A minibinder against an Lcl C-terminal domain

The site on this Lcl C-terminal domain-containing protein from Wenzhouxiangella posed a mixed chemical problem. Greasy helical side chains lay alongside a loop with polar groups, so a binder had to cover hydrocarbon without stranding hydrogen-bonding partners.

Target: MMPKEYGVMLTSLLLALAMTPDAALAQCAAGNLNPAVPASAPLTEFDEQGDGSLLHRRTRLIWQRCALGQTWDGAACTGAPSLMDWTTALLAAASTGQGGDPIWRLPNRNELASIVEQRCFSPALDADAFPAAPAVAYWTSTPVSDGGEQVWIVEFGDGATFAAPTDALQAVRLVRDLP

Starting binder, 67 residues: EELYKVYLKLEGADGEDRYYLLEWEKDDDGNPVNASLRAVPADEVDEDDADYYYYYYYDNYYYRRRR

Structure prediction before any mutation:
């Protein structure tokens, strides 16, 4: 009537599903998620460094958890982001070194795109990895090739990439290389 | 009072390097002010200059400042 292998296959399938699915989930702000989209940069890709930064294991990049202008309070980001033109953003990054060498920089376009969480929107970031992240556009260090004084940005409403003129005001998320 | 500067070497989306000069001053409290950025030709960049700093997204050796 019913083969034994159906019962064994159902049991094994249920056990496999119970052991794996939650590791792939992102945590999205305000329930802003598309359940049909698999997580692409969830908190489980990051190691907390204890100082308000994250190591992204896949890329070996260290990210500030707060946007520039916000404050890490030990658990969350507080305050509003600073919005600034590209020159001011480059200066702010260069100034983080304190006592000589800067260690924080603007991400390039590919680096900033690598933290977009495709399952989330408004912001398109894992909300446990990047708490209180503003769902706005962020500067990259990647100039647009056309010579029109434009630079690539990533807009974290949905993670789309756009060109913006260098005098636009955008947020900043700083990154550095693993030592 | 003092003029600060750093050269930046940034890779564009086309894979070509672009060079910029970032200059600024400090106010009486030590805060950066009066920042300006201009594109510069590559031959203006003297990598033996102790006051340069640049970005490369796959090469840590490009974060250098000599003073």
């Amino acid at each position: 009537m019913m083969p034994k292998e159906y019962g064994v296959m159902l049991t094994s399938l249920l056990l496999a599903l119970a052991m794996t699915p939650d590791a792939a989930l992102a945590q999205c702000a305000a329930g802003n998620l598309n359940p049909a989209v698999p997580a692409s940069a969830p908190l489980t890709e990051f190691d907390e460094q204890g100082d308000g930064s994250l190591l992204h294991r896949r890329t070996r990049l260290i990210w500030q958890r707060c946007a520039l202008g916000q404050t890490w309070d030990g658990a969350a980001c507080t305050g509003a982001p600073s919005l600034m033109d590209w020159t001011t953003a480059l200066l702010a990054a260069a100034s983080t070194g304190q006592g000589g060498d800067p260690i924080w920089r603007l991400p390039n376009r590919n680096e900033l795109a690598s933290i977009v969480e495709q399952r989330c929107f408004s912001p398109a970031l894992d909300a446990d990895a990047f708490p209180a992240a503003p769902a706005v556009a962020y500067w990259t260090s990647t100039p647009v090739s056309d010579g029109g004084e434009q630079v690539w940005i990533v807009e974290f409403g949905d993670g789309a990439t756009f060109a913006a003129p260098t005098d636009a005001l955008q947020a900043v998320r700083l990154v550095r290389d693993l030592p | 009072e003092e003029l600060y500067k750093v050269y930046l070497k940034l890779e564009g989306a086309d894979g070509e390097d672009r060079y910029y000069l970032l200059e600024w001053e400090k106010d009486d409290d030590g805060n950066p002010v009066n920042a300006s950025l201009r594109a510069v030709p590559a031959d203006e960049v003297d990598e033996d200059d102790a006051d340069y700093y640049y970005y490369y997204y796959y090469d840590n050796y490009y974060y250098r400042r000599r003073r």

The starting binder laid its strands against the target's helical W86, T87, L90 and L91 and reached toward its P143–S145 loop. All structures and outcomes here came from computation, and none was measured. Each variant was built on the best design so far and compared with it, and every swap was in the binder.

1. R18K/L37M changed two strand residues. R18 had lain against the target's P143 and S145, hydrogen-bonding to the S145 backbone, while L37 rested on the target's W86, T87 and L90. The variant ranked far lower and was dropped. In a shifted pose, K18 kept only P143, and M37 retained all three partners. Flexible methionine may have fitted less snugly than leucine, but the two effects could not be separated.

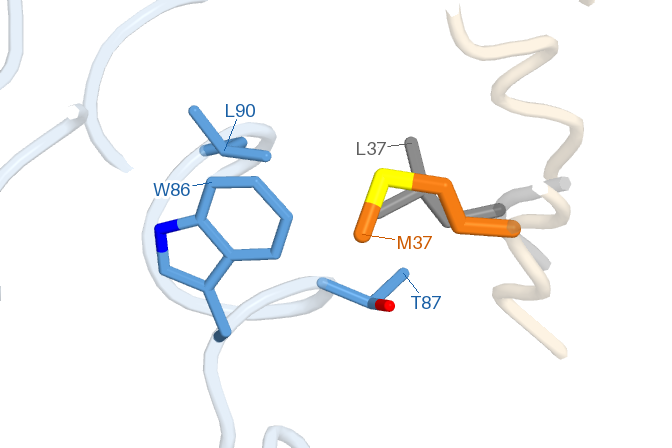
L37M beside the target's W86, T87 and L90, with the old side chain gray, the new one orange and the target's residues blue. Here and below, any dashes link polar atoms that lie close in one sampled model; the text goes by what most predictions agree on, which may be fewer bonds.

2. A13W/A35N enlarged two loop alanines. A13 had touched the target's W152, and A35 had grazed its T87 and L91. This variant was far inferior by the score. No reliable binding arrangement emerged; tryptophan may have been too bulky for its niche, though the asparagine could also have interfered.

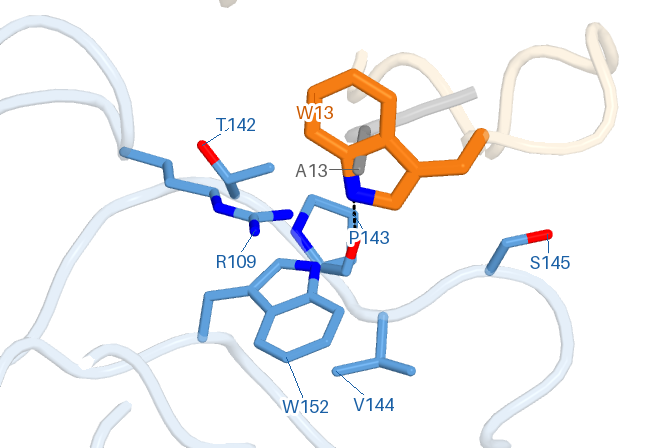
A13W with the target's R109, T142–S145 and W152.

3. L8F/R18Y put rings on two strands, replacing the leucine on the target's L90 and the arginine on its P143 and S145. The variant ranked higher and became the best design so far. F8 and Y18 kept those partners in a shifted pose, although the binder's R18 and D14 hydrogen bonds involving backbone atoms at the target's S145 disappeared. Broad aromatic faces plausibly covered leucine and proline better, but neither swap could claim the gain alone.

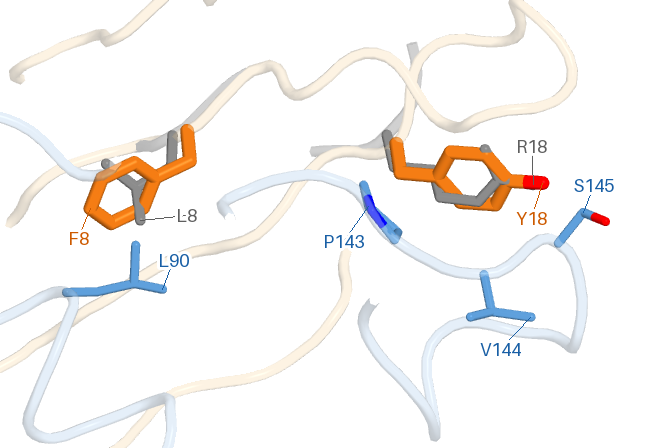
R18Y and L8F with the target's L90 and P143–S145.

4. V6Q/L37W replaced a strand valine that brushed the target's A94 and the leucine on its W86, T87 and L90. The result was expected to be a much weaker binder. Its placement was too uncertain to show contacts. A tryptophan crowding the helix was one likely cause, and a polar group at position 6 another.

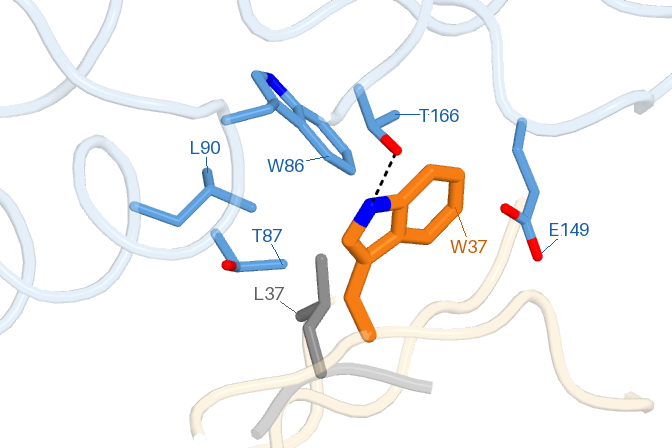
L37W with the target's W86, T87, L90, E149 and T166.

5. D14L/L37I altered the loop aspartate touching the target's S145 and the leucine on its W86, T87 and L90. It ranked far below the best design so far, without a dependable pose. Isoleucine branches closer to the backbone than leucine and may have fitted poorly despite its equal size, while the swap at 14 also stripped a loop of a charge.

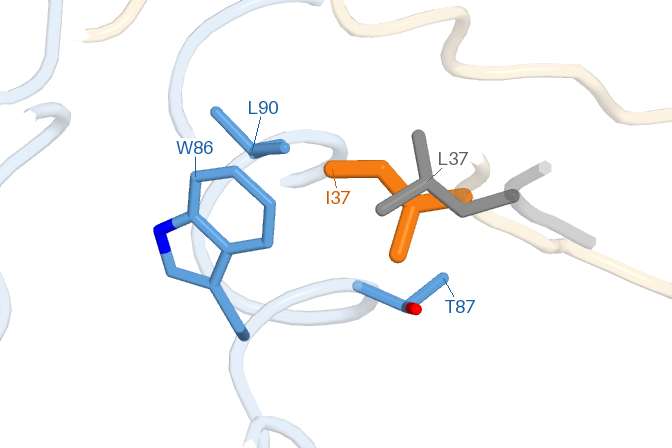
L37I, laid onto the earlier design's pose, with the target's W86, T87 and L90.

6. Y58R/Y61M removed two strand tyrosines. Y58 had no lasting target contact, and Y61 only skimmed the target's D177. The ranking was essentially unchanged, so the swaps were not kept. The pose moved and neither new residue engaged the target, suggesting that these rings had contributed little.

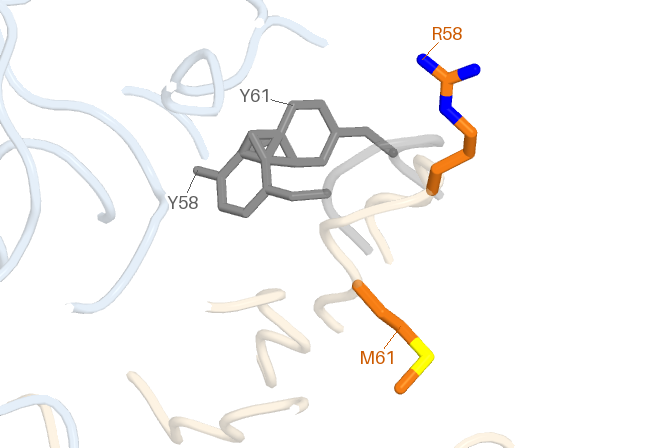
Y58R and Y61M, with the old binder laid onto the new pose and no target residue close enough to draw.

7. Y20G/R65K changed a strand tyrosine lying on the target's W86 and P143, and a strand arginine at the fringe of its G100 and D101. By the score, the variant was greatly inferior. It had no trustworthy pose. Glycine probably cost more than the conservative lysine, since it both removed a contact ring and loosened a strand.

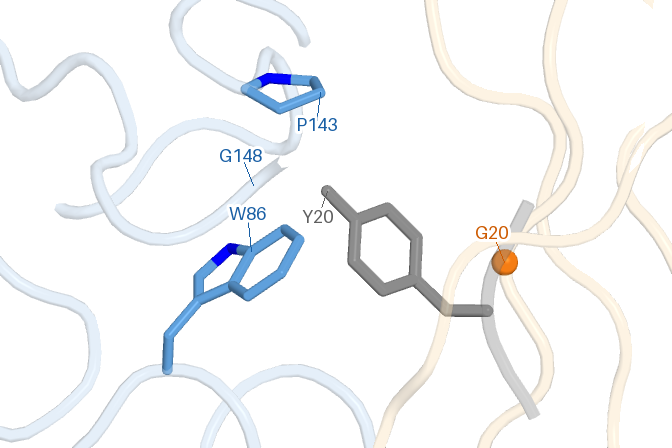
Y20G with the target's W86, P143 and G148.

8. L37F/Y61M exchanged the leucine on the target's W86, T87 and L90 and the tyrosine near its D177. A much weaker binder was predicted. F37 kept the same partners and M61 had none, but the pose shifted and the binder's Y20 lost the target's P143. Because Y61M had been tolerated in variant 6, the likelier culprit was phenylalanine, perhaps wedging the surfaces apart.

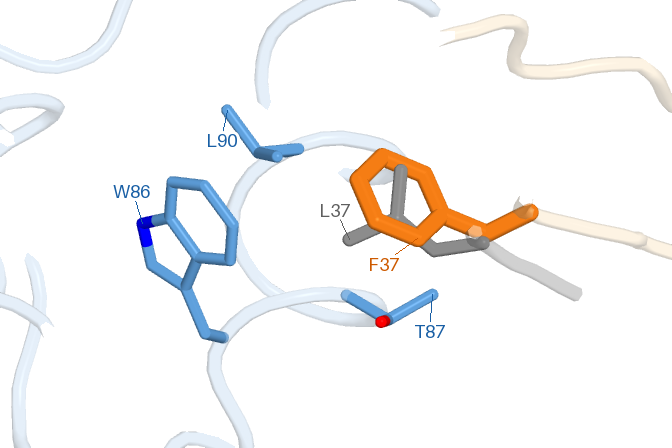
L37F with the target's W86, T87 and L90.

9. L37A/Y63F shortened the leucine on the target's W86, T87 and L90 and removed a hydroxyl from a strand tyrosine with no stable target contact. The variant ranked lower. A37 touched only T87, adding a hydrogen bond through its backbone, and the binder's Y18 and Y20 reached the target's G148. These gains apparently did not repay the lost cover on W86 and L90, although the setback was milder than with the other replacements for L37.

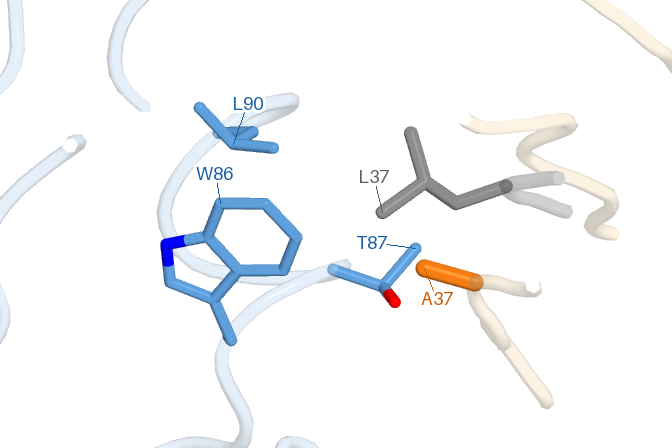
L37A with the target's W86, T87 and L90.

10. L22I/Y61R changed a strand leucine on the target's L91 and the tyrosine bordering its D177. The variant was about level by the score and was set aside. I22 spread across the target's T87, L90 and L91, while R61 found no steady partner. Among other rearrangements, the binder's P32 lost L91 and its L37 lost L90, so the gains and losses may have cancelled.

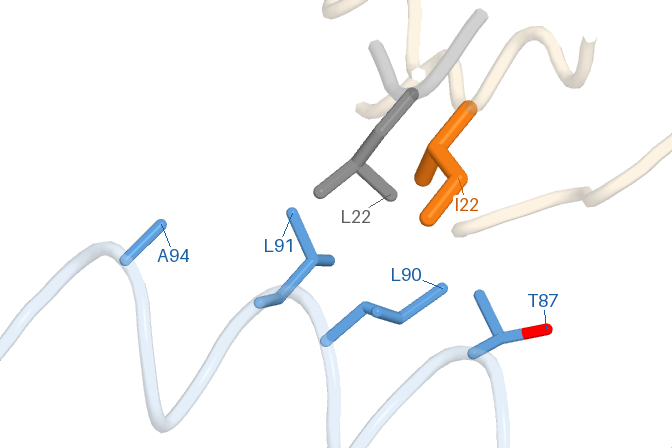
L22I with the target's T87, L90, L91 and A94.

11. Y4E/A13D introduced two acids, one for a strand tyrosine without steady target contact and one for the loop alanine against the target's W152. The variant was superior by the score and became the best design so far, retaining L8F/R18Y. The pose shifted, with E4 still unengaged. D13 nestled against the target's V144, S145 and W152, hydrogen-bonding to the W152 side chain and to both backbone and side chain of S145, while its own backbone paired with that of P143. This network was the likely source of the gain, although A13D was not tested alone.

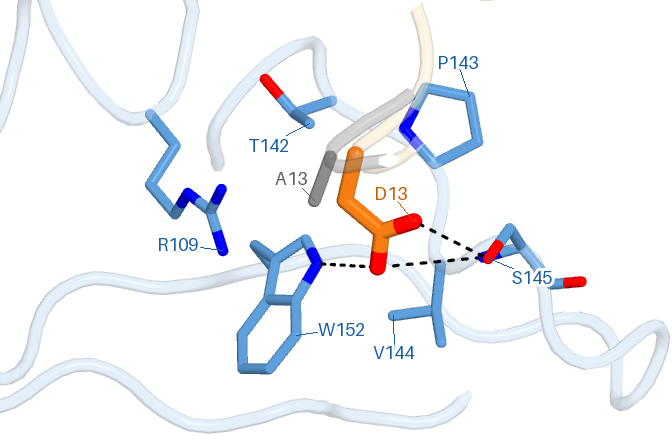
A13D with the target's R109, T142–S145 and W152.

12. S36T/N60Y replaced a strand serine just reaching the target's T87 and a loop asparagine just reaching its E111 and D177. The variant ranked about equally and was not adopted. T36 remained marginal and Y60 made no persistent contact, as might be expected at the rim of an interface.

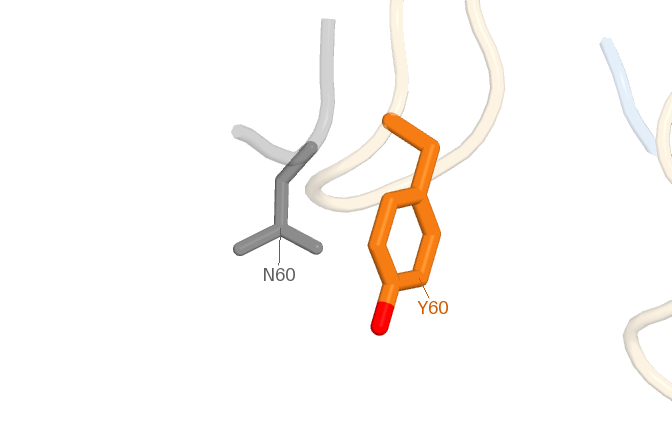
N60Y, with the old binder laid onto the new pose and no target residue near enough to show.

13. K9G/N60Y changed a strand lysine with no regular target partner and the asparagine skirting the target's E111 and D177. It was expected to bind far more weakly. Neither new residue held a contact, but the pose moved and the binder's D13 no longer packed against the target's S145. With N60Y tolerated in variant 12, suspicion fell on glycine, which may have destabilized the strand carrying the binder's F8 and L10.

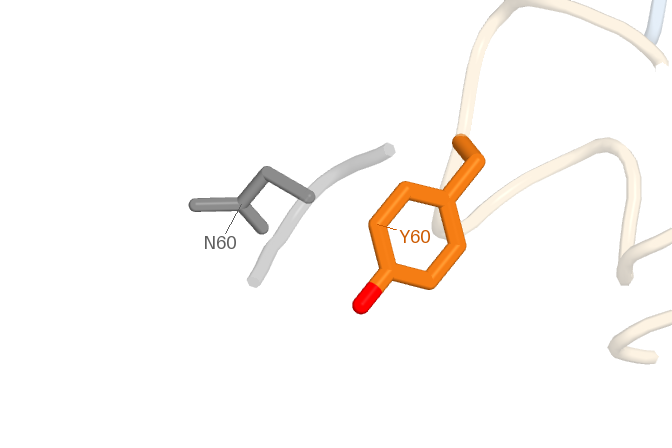
N60Y, with the old binder superimposed on the new pose and no target residue in drawing range.

14. P41D/N60Y altered two loop residues, a proline lacking steady target contact and the asparagine near the target's E111 and D177. The score showed no clear difference, and the best design so far stood. Despite a shift in pose, neither D41 nor Y60 settled against the target, which probably left them little to add.

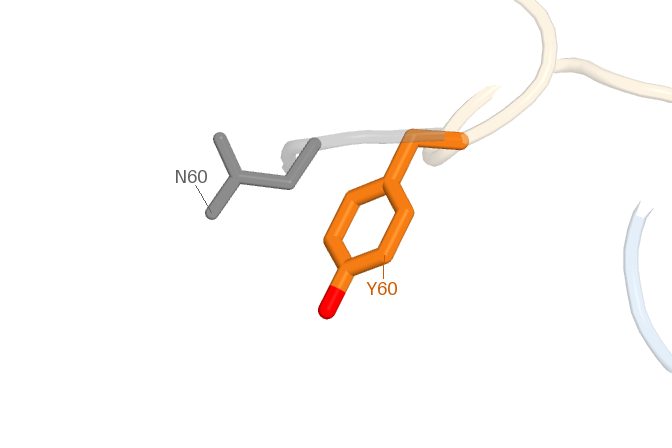
N60Y, with the old binder placed on the new pose and no target residue close enough to appear.

15. F8L/D13Q restored leucine where phenylalanine met the target's L90 and replaced the aspartate bonded to its P143, S145 and W152. The variant ranked far lower. L8 still touched L90. Q13 kept a hydrogen bond to W152 and leaned on the target's R109, but lost the whole P143–S145 loop. The longer, neutral side chain seemed ill suited to that niche, though losing the ring at 8 may have added to the cost.

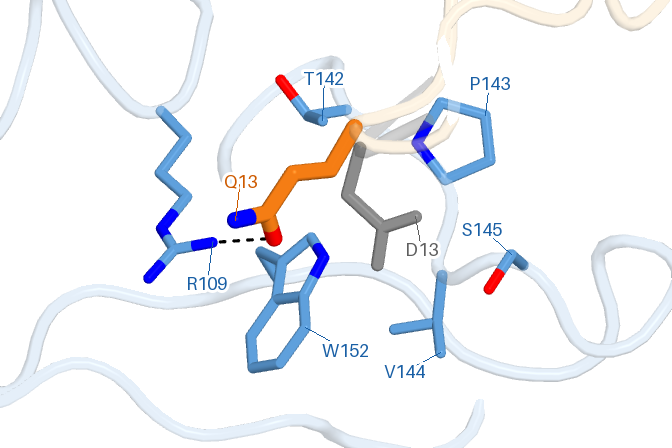
D13Q with the target's R109, T142–S145 and W152.

16. K26L/N60Y changed a strand lysine with no sustained target contact and the asparagine grazing the target's E111 and D177. Predicted binding was much the same, and neither swap was retained. L26 stayed unengaged, but Y60 now lay on the target's R105 and S141, and the binder's Y57 and Y58 reached D177 and E111, respectively. The contacts did not explain why these additions brought no benefit.

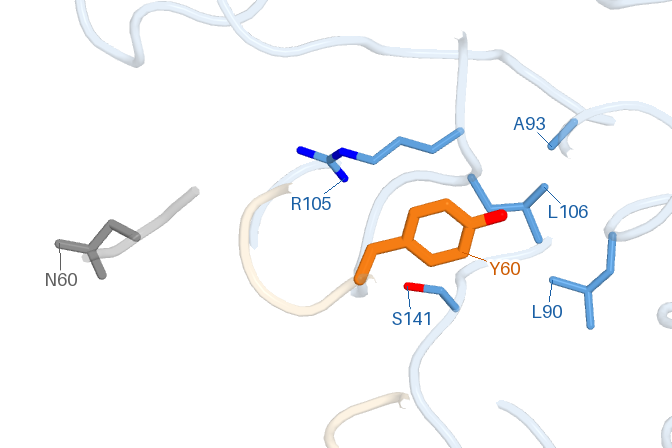
N60Y, with the old binder laid onto the new pose, beside the target's L90, A93, R105, L106 and S141.

17. E11P/Y20L replaced a strand glutamate lightly touching the target's S141, T142 and P143, and the tyrosine spanning its W86 and P143. This variant was inferior by the score. P11 brushed T142 and P143, while L20 reached only W86. Leucine was probably too small to bridge helix and loop, and proline may also have disturbed the strand.

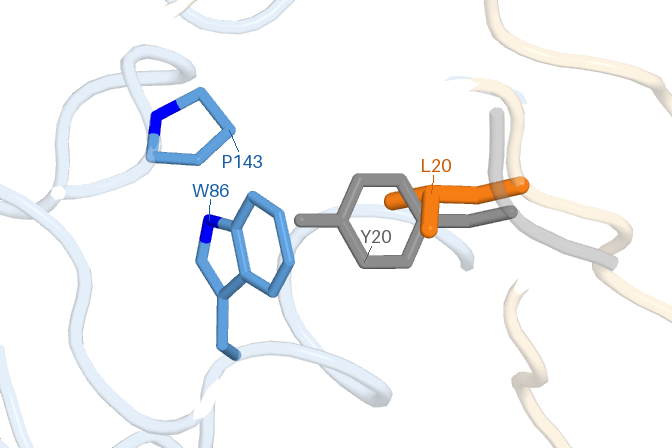
Y20L with the target's W86 and P143.

18. D13E/L37A lengthened the aspartate bonded to the target's P143, S145 and W152 and trimmed the leucine on its W86, T87 and L90. The variant ranked lower. In a shifted pose, E13 formed a salt bridge with the target's R109 and kept W152 but left the loop, while A37 held only T87. Since variant 9 had also declined with L37A, glutamate's share was uncertain, but its salt bridge did not rescue the design.

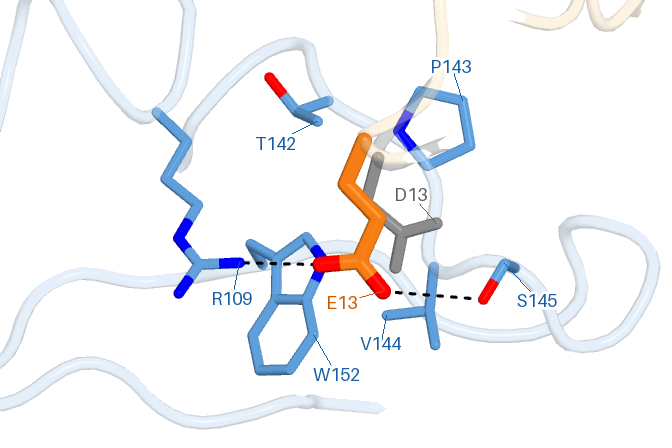
D13E with the target's R109, T142–S145 and W152.

The best design overall was variant 11, which carried Y4E/L8F/A13D/R18Y, ranked above the start and had a confidently predicted interface.

Final binder: EELEKVYFKLEGDDGEDYYYLLEWEKDDDGNPVNASLRAVPADEVDEDDADYYYYYYYDNYYYRRRR

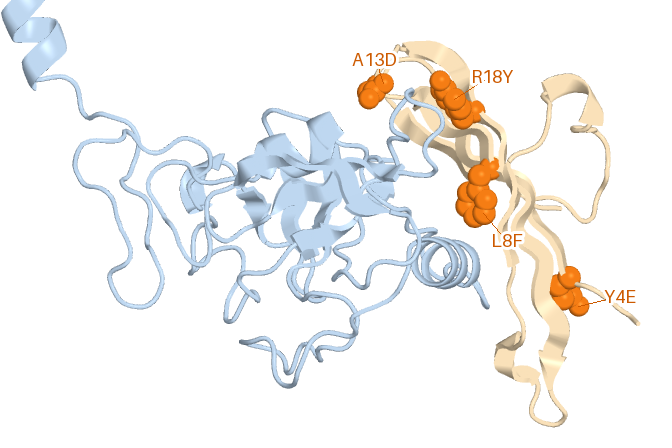
The final complex, with the target pale blue, the binder pale orange and side chains that differ from the start as orange spheres.

The predictions favored a fitted hydrophobic sheet with one short polar anchor. On the target's W86, T87 and L90, they preferred leucine at binder position 37, since every variant with another residue there ranked lower, though always with a second swap. Tyrosine at 20 and leucine at 10 bridged the target's W86 and P143, while the binder's L22, W24 and P32 covered L91, with isoleucine tolerated at 22. Aromatic residues at 8 and 18 were favored as a pair, against the target's L90 and its P143 and S145, respectively.

At binder position 13, the predictions favored aspartate, short enough to hydrogen-bond with the target's S145 and W152 together. They argued against longer or bulkier side chains there, against reshaping position 37 or shrinking position 20, and against glycine in the contacting strands. Swaps at the rim, including positions 58, 60 and 61, offered no predicted gain, even when they added contacts.